# Minibinder variants against small ribosomal subunit protein bS6

Target, small ribosomal subunit protein bS6: MTVDYEVTYILRPNLEETEVEERANVIAESLKADGGEVQNVEKLGKKRLAYEIADLREGFYVVMSFRAEAHAAKELERHLGLDDDVIRALLIKLDKRALAAAAAGPPPAPVAPNTPYAH

Starting binder: QPPASVKQYALLFRLVFIALMEQKPKTVDELLEAVKEMLKEKGVEIPESAIESPYFRKLMKEELEKYQQ

The two are predicted to dock like this:
């Protein structure tokens, strides 16, 4: 089952704009190779980082919106964590039903079979 | 209150990430205040139900804990 995701990742600031574009394309193609569908790639540009992050003061922010199965999204997250040009990444699952349920306030009572520790 | 849209949640989480990397807040409340400031700067309105949701607070806490030393 495919679901919408959004990943925001930060590239090292020493990359030129053509290198940022190339890295973004490689990342998108890797997701496609795992069966994902890239919907949009947005470059937010350089932003300031706290000095404790990889001894860097800035990073290039890129946002990719995509639709994929959970395994492809997990593989993407793993790849980003191992990529030397990627400082940090945040992957979010855009499950409309789960987000709508969360926005409704306190979670509903558990429906699991009467386990005491669920209370 | 109407529920927040998927796009509004995506923006909130994006701003959480940026705030963590840019400001290194120490508490969930500091992180939330940074996100609210960024929303005001962008002129973006997001339903209070999304911002105050237990789901969003839990995610902010989990992300904050990843970046604390």
């Amino acid at each position: 089952m495919t679901v919408d995701y959004e990943v925001t990742y930060i590239l090292r600031p020493n990359l030129e704009e053509t290198e940022v574009e190339e890295r973004a394309n490689v990342i998108a193609e890797s997701l496609k190779a795992d069966g994902g569908e890239v919907q949009n790639v947005e470059k937010l540009g350089k932003k300031r980082l706290a000095y404790e992050i990889a001894d860097l003061r800035e990073g290039f922010y890129v946002v990719m919106s995509f639709r994929a199965e959970a395994h492809a999204a997990k593989e993407l997250e793993r790849h980003l964590g191992l990529d030397d040009d990627v400082i940090r990444a945040l992957l979010i699952k855009l499950d409309k039903r789960a987000l709508a349920a969360a926005a409704a306030g306190p979670p509903p009572a558990p429906v699991a079979p009467n386990t005491p520790y669920a209370h | 209150q109407p529920p927040a849209s998927v796009k509004q949640y995506a923006l909130l989480f994006r701003l959480v990430f940026i705030a963590l990397m840019e400001q290194k807040p120490k508490t969930v409340d500091e992180l939330l205040e940074a996100v609210k400031e960024m929303l005001k700067e962008k002129g973006v309105e997001i339903p209070e139900s999304a911002i105050e949701s237990p789901y969003f607070r839990k995610l902010m806490k989990e992300e904050l804990e990843k970046y604390q030393q």

All structures and binding outcomes here are computed predictions, not measurements.

## The binder's first helix

Round 1. Binder Glu22 only grazes target Arg48, Leu49 and Ala50. True or false: is the p.Glu22Phe variant predicted to bind less tightly than the starting binder, our first working design?

Prediction: True, it binds less tightly. The variant has no reliable placement on the target. Losing a negative charge near target Arg48 may be the cause.

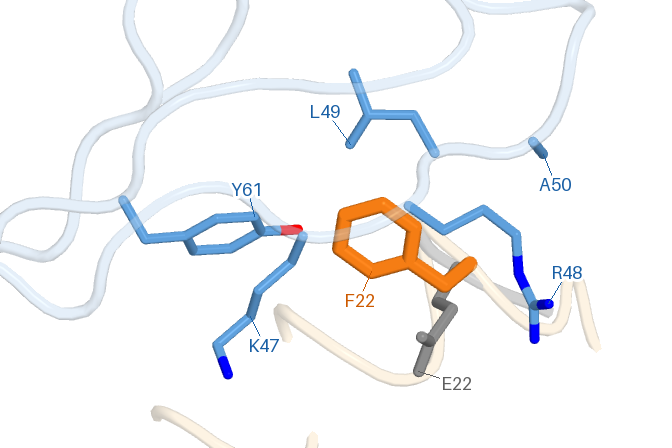
p.Glu22Phe overlaid on the earlier pose, with the old side chain gray, the new one orange, and target residues including Arg48, Leu49 and Ala50 blue. Throughout, dashed lines are the polar contacts of just the one model drawn; the description keeps to bonds found in a majority of the models.

Round 2. Binder Arg14 forms a salt bridge with target Glu6 and rests on target Val63, while binder Pro54 has no consistent contact. Is p.Arg14Phe + p.Pro54Lys bad news for binding?

Prediction: Yes, binding suffers badly, and no dependable complex emerges. Phenylalanine cannot form the salt bridge, a plausible cost, though either mutation could contribute.

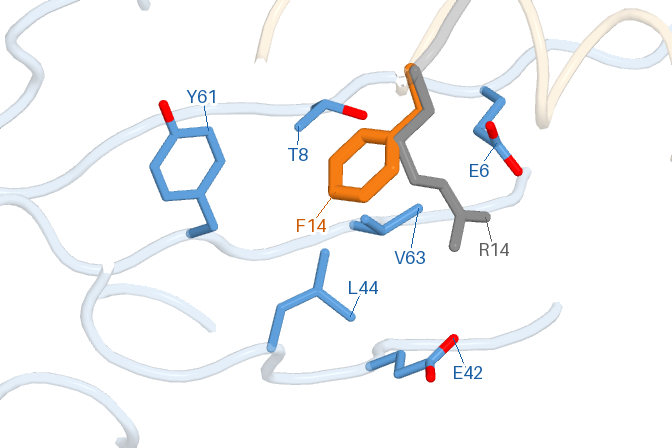
p.Arg14Phe overlaid on the earlier pose, near target Glu6, Glu42 and Val63.

Round 3. Binder Tyr9 lies against target Leu99 and Ala103, and binder Val16 has no regular target partner. Is p.Tyr9Trp + p.Val16Met a gain, a loss or neutral for binding?

Prediction: A gain, and both mutations enter the working design. Trp9 keeps the same partners, and Met16 brushes target Leu90. Binder Phe13 adds target Leu94 and Leu99, while binder Val6 leaves Leu99. The larger ring may fill this nonpolar patch better, but its effect cannot be separated from that of Met16.

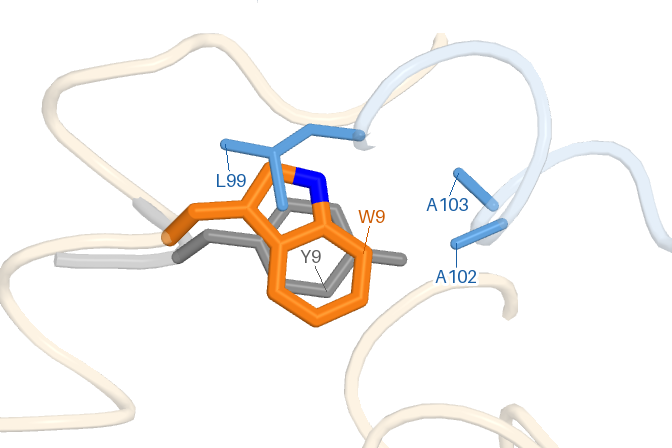
p.Tyr9Trp beside target Leu99, Ala102 and Ala103.

Round 4. Binder Arg14 now pairs with target Glu6 and Glu42 and touches Val63. Binder Met21 meets target Ile10 and Arg88 and shares a backbone hydrogen bond with target Ala50. Is binding impaired by p.Arg14Glu + p.Met21Tyr?

Prediction: Yes, severely, and the binder's position becomes uncertain. Glu14 probably repels the two target glutamates, and a rigid tyrosine may not fit where flexible methionine does.

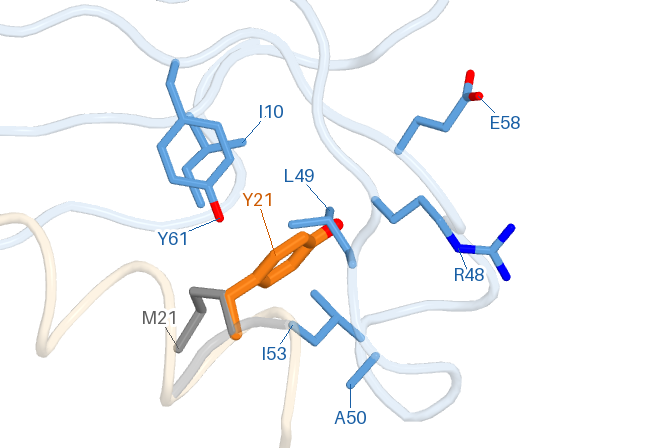
p.Met21Tyr overlaid on the earlier pose, near target Ile10, Ala50 and Tyr61.

## Where the fourth and first helices meet the target

Round 5. Binder Tyr67, in helix 4, leans on target Arg88. Does p.Tyr67Val raise binding?

Prediction: It does, greatly, and the working design takes it on. Val67 contacts target Tyr51 instead. Binder Ile18 gains target Lys47 and binder Leu59 gains target Ile92, while binder Phe17 loses target Tyr61. The smaller side chain may let both helices settle more favorably.

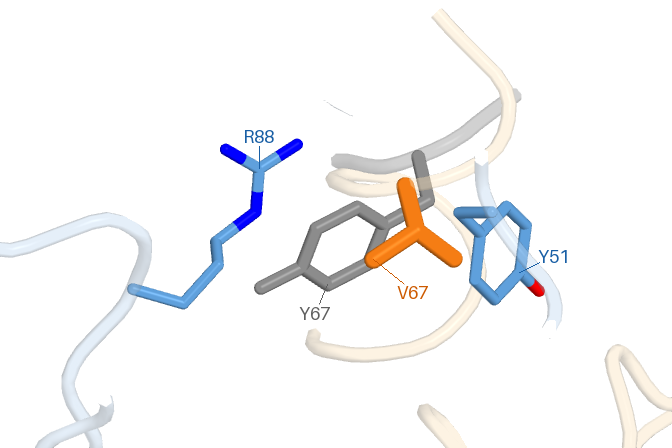
p.Tyr67Val with target Tyr51 and Arg88.

Round 6. Binder Phe17 covers Thr8, Ile10, Arg88, Ala89 and Leu90 on the target's strands, and binder Glu63 also touches that leucine. Is the p.Phe17Asn + p.Glu63Trp variant expected to lose affinity?

Prediction: Yes, much affinity is lost, with no trustworthy bound arrangement. Small, polar asparagine probably cannot replace the ring's broad packing, though Trp63 may also interfere.

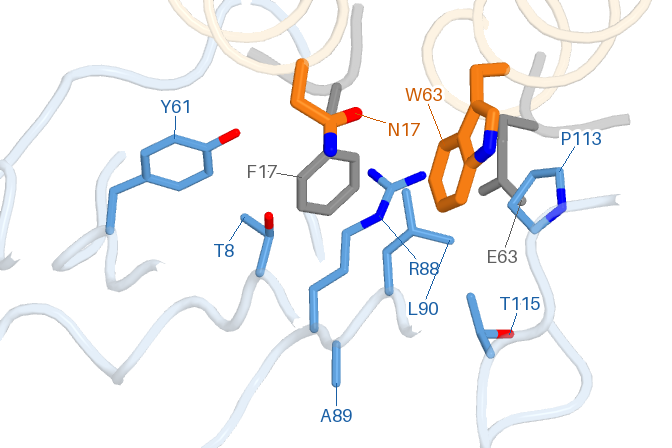
p.Phe17Asn + p.Glu63Trp with target Thr8, Arg88, Ala89 and Leu90.

Round 7. Binder Phe13 nestles among target Ile92, Leu94 and Leu99, and binder Gln23 skims target Ala50. True or false: is p.Phe13Arg + p.Gln23Val predicted to bind less tightly than the working design?

Prediction: True, far less tightly. The complex is too uncertain to read contacts from. A charge among three nonpolar side chains is a likely penalty, but Arg13 is not tested alone.

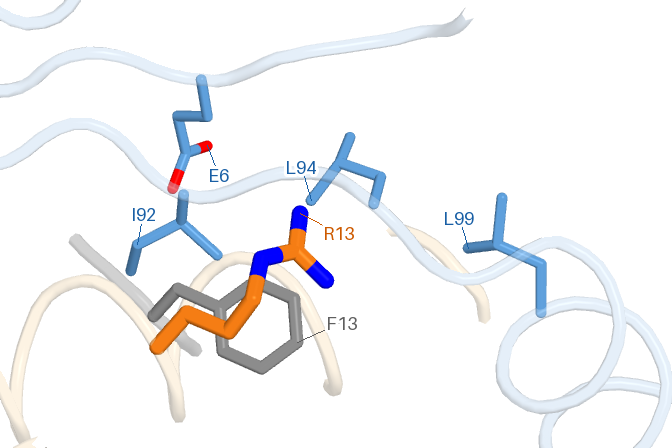
p.Phe13Arg with target Ile92, Leu94 and Leu99.

Round 8. Binder Trp9 currently rests on target Leu99. Does p.Trp9Leu spell trouble for binding?

Prediction: Yes, binding suffers. Leu9 reaches target Leu99 and Ala102, but binder Phe13 loses target Leu94 and Leu99, and binder Val6 trades target Lys96 for Leu99. Tryptophan's bulk seems to support its neighbors' packing as well as its own.

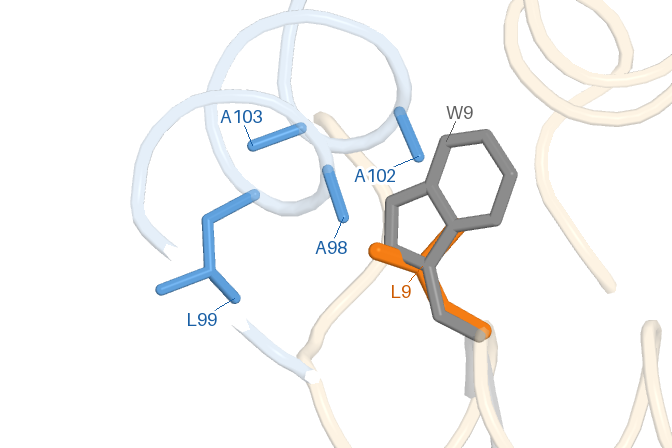
p.Trp9Leu beside target Leu99, Ala102 and Ala103.

## The rim of the interface

Round 9. Binder Ser49 sits against target Ala103, and binder Glu63 against target Leu90. Which label fits the effect of p.Ser49Leu + p.Glu63Tyr on binding: gain, loss or neutral?

Prediction: Loss. Leu49 hardly reaches target Ala103, while Tyr63 keeps target Leu90 and adds Pro113. Binder Met21 loses the target's own Leu49, and binder Leu59 loses target Ile92. The larger side chains may disturb packing elsewhere.

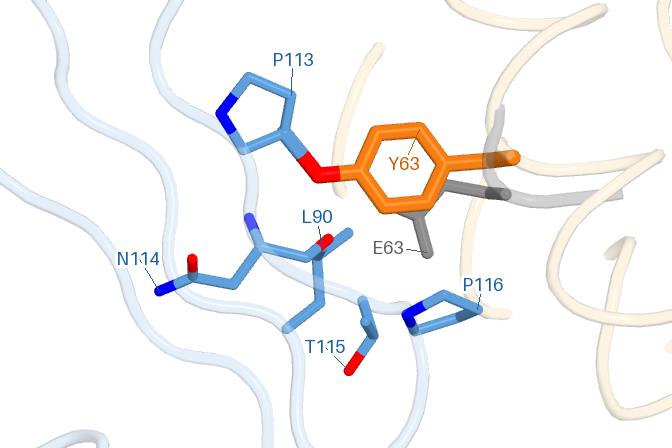
p.Glu63Tyr with target Leu90 and Pro113 through Pro116.

Round 10. Binder Glu22 lightly touches target Lys47, Arg48 and Ala50, and binder Ser49 meets target Ala103. Does p.Glu22Phe + p.Ser49Ala impair binding?

Prediction: Yes, heavily, leaving no reliable pose. The drop exceeds that for p.Glu22Phe alone, so serine's hydroxyl may matter, although the working design has also changed since round 1.

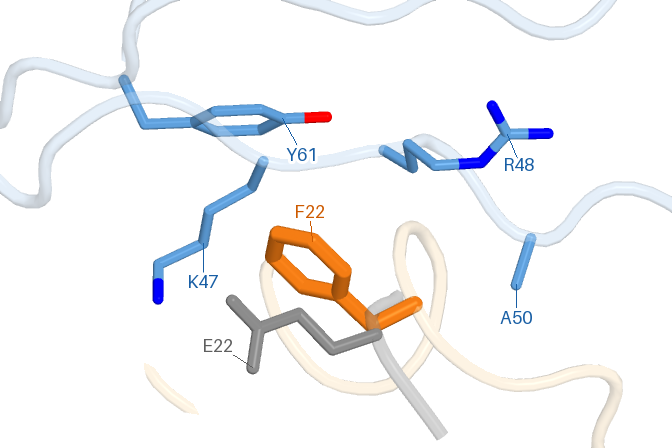
p.Glu22Phe with target Lys47, Arg48, Ala50 and Tyr61.

Round 11. Binder Tyr55 lies on Leu99 and Ala102 of a target helix. Would you say p.Tyr55Trp raises binding?

Prediction: It doesn't; it lowers it sharply. Trp55 retains both partners and adds target Pro107, so the contacts do not explain the loss.

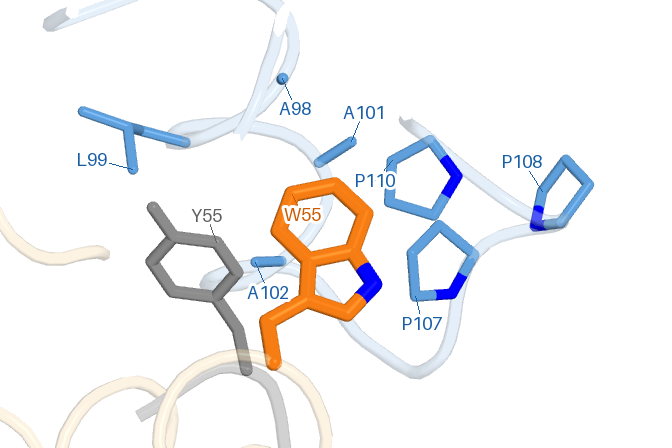
p.Tyr55Trp with target Leu99, Ala102 and Pro107.

## The target's strands and the binder's loops

Round 12. Binder Phe17 spans target Thr8, Ile10 and Arg88 through Leu90, while binder Ser53 just reaches target Ala102. Does p.Phe17Trp + p.Ser53Gln cost predicted affinity?

Prediction: Yes, a great deal, and the bound position is unresolved. Together with round 6, this suggests a site sized for phenylalanine, although both rounds include a second mutation.

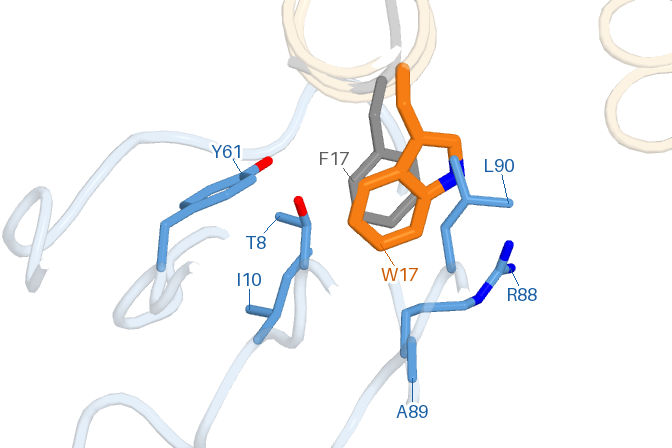
p.Phe17Trp with target Thr8, Ile10, Tyr61 and Leu90.

Round 13. Binder Ala10 touches target Leu94. True or false: is p.Ala10Ile expected to bind less tightly than the working design?

Prediction: True, it binds less tightly. Ile10 keeps target Leu94 and adds Glu6, and binder Lys24 gains target Ala50. A branched, nonpolar group may shield the glutamate from water without offering a hydrogen bond in return.

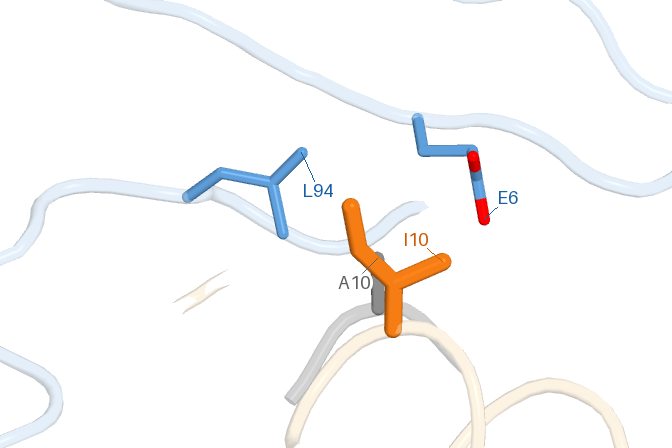
p.Ala10Ile with target Glu6 and Leu94.

Round 14. In the binder's loops, Pro25 grazes target Tyr51 and Ser53 grazes target Ala102. Is p.Pro25Leu + p.Ser53Leu bad news for binding?

Prediction: Yes, binding suffers greatly. Leu25 makes a backbone hydrogen bond to target Tyr51, and Leu53 presses on target Ala102 and Ala103. However, binder Ile18 loses target Lys47, and binder Met21 loses target Leu49 and Tyr51. The new loop contacts may come at the expense of helix 1's fit.

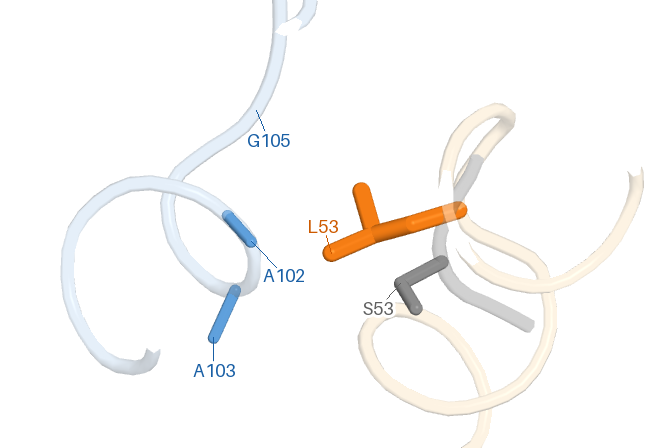
p.Ser53Leu beside target Ala102, Ala103 and Gly105.

Round 15. Binder Ala4 has no lasting target contact, and binder Ala10 rests on target Leu94. For binding, is p.Ala4Pro + p.Ala10Gln a gain, a loss or neutral?

Prediction: A gain, and both mutations join the working design. Pro4 meets target Ala103. Gln10 lies against target Leu94 and Glu6 and hydrogen-bonds to the latter, which isoleucine cannot do.

Binder Trp9, Phe17 and Glu22 gain target Ala102, Tyr61 and Arg48, respectively, while binder Phe13 loses target Leu99 and binder Met21 loses target Leu49. The polar pairing, a stiffer loop at Pro4, or both could account for the benefit.

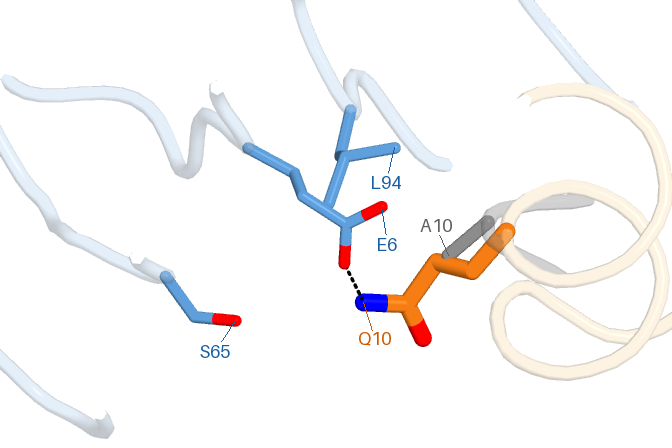
p.Ala10Gln with target Glu6, Ser65 and Leu94.

## Along the first helix to the binder's N-terminus

Round 16. Binder Met21 contacts target Ile10, Tyr51 and Arg88, with a backbone hydrogen bond to target Ala50. Binder Leu31 has no stable target partner. Is binding impaired by p.Met21Ile + p.Leu31Val?

Prediction: Yes, strongly. Ile21 touches target Ile10, Arg57 and Arg88 but gives up Tyr51 and the hydrogen bond. Binder Val6 loses target Leu94, and binder Ile18 loses target Lys47. Branching close to the backbone may shift helix 1, while Val31, still without a target partner, could alter the binder's own packing.

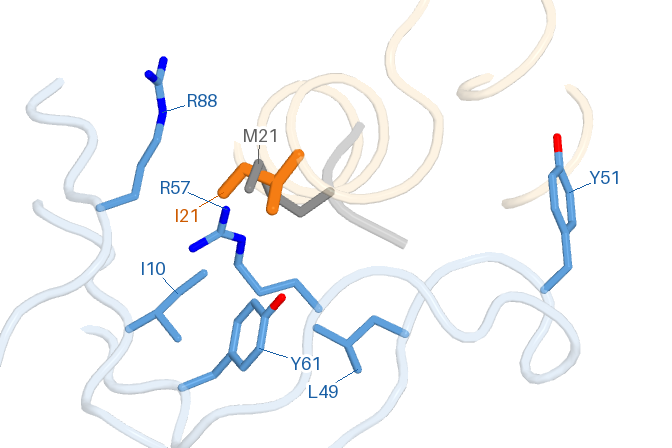
p.Met21Ile with target Ile10, Tyr51, Arg57 and Arg88.

Round 17. Binder Trp9 lies on target Leu99 and Ala102, and binder Phe13 on target Ile92 and Leu94. Does p.Trp9Phe + p.Phe13Met raise binding?

Prediction: It doesn't; binding falls steeply. Phe9 contacts target Ile92, Leu94 and Leu99, while Met13 retains only Ile92. Binder Ser49 loses target Ala103, and binder Leu59 loses target Ile92. Shrinking both neighbors probably leaves this nonpolar patch less well filled.

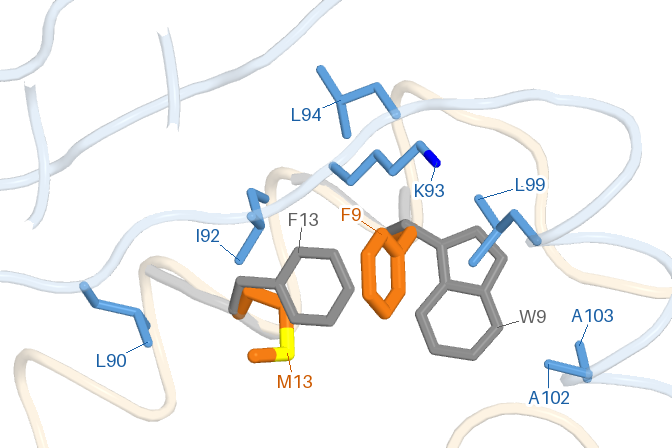
p.Trp9Phe + p.Phe13Met with target Ile92, Leu94, Leu99 and Ala102.

Round 18. Binder Pro4 sits against target Ala103. Does the p.Pro4Tyr variant lose predicted affinity?

Prediction: Yes, affinity is lost. Tyr4 finds no consistent partner. Binder Trp9 gains a hydrogen bond to the backbone of target Leu99, binder Ser49 swaps packing against target Ala103 for a hydrogen bond to its backbone, and binder Met21 regains target Leu49. These apparently fail to offset the loss of proline's contact or rigidity.

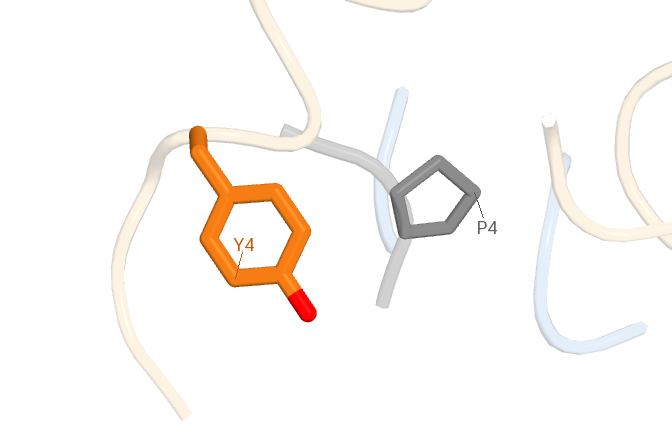
p.Pro4Tyr with the earlier binder overlaid on the new pose and no target residue near enough to draw.

## What the target wants from a binder

The best design overall comes from round 15 and carries p.Ala4Pro + p.Tyr9Trp + p.Ala10Gln + p.Val16Met + p.Tyr67Val. It is predicted to bind far better than the starting binder.

Final binder: QPPPSVKQWQLLFRLMFIALMEQKPKTVDELLEAVKEMLKEKGVEIPESAIESPYFRKLMKEELEKVQQ

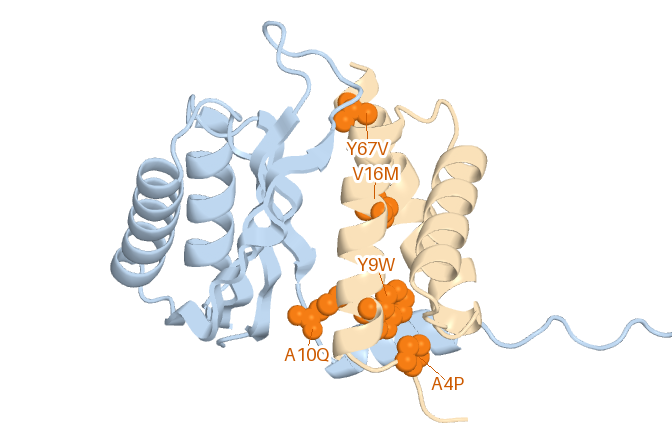
The whole final complex, with the target pale blue, the binder pale orange and side chains that differ from the start as orange spheres.

The predictions favor an interface carried by the binder's first helix, though much of the evidence comes from paired mutations. Its nonpolar face has a large ring, Trp9, on target Leu99 and Ala102, followed by Phe13 on target Ile92 and Leu94 and Phe17 across the target's strands. Flexible, unbranched Met21 fits beside target Ile10 and Tyr51, its backbone bonded to target Ala50.

The target's charges appear to want complementary partners: positive Arg14 for target Glu6 and Glu42, hydrogen-bonding Gln10 for target Glu6, and acidic Glu22 near target Arg48. Elsewhere on the binder, the predictions favor compact residues in Pro4, Ser49, Ser53 and especially Val67, along with tyrosine over tryptophan at position 55.

They disfavor polar or charged replacements at binder positions 13 and 17, smaller side chains at 9, and nonpolar bulk at 10, 14 and 22. Extra bulk around the rim also fares poorly, even when it adds contacts, so a new contact is best judged by what happens to the rest of the interface.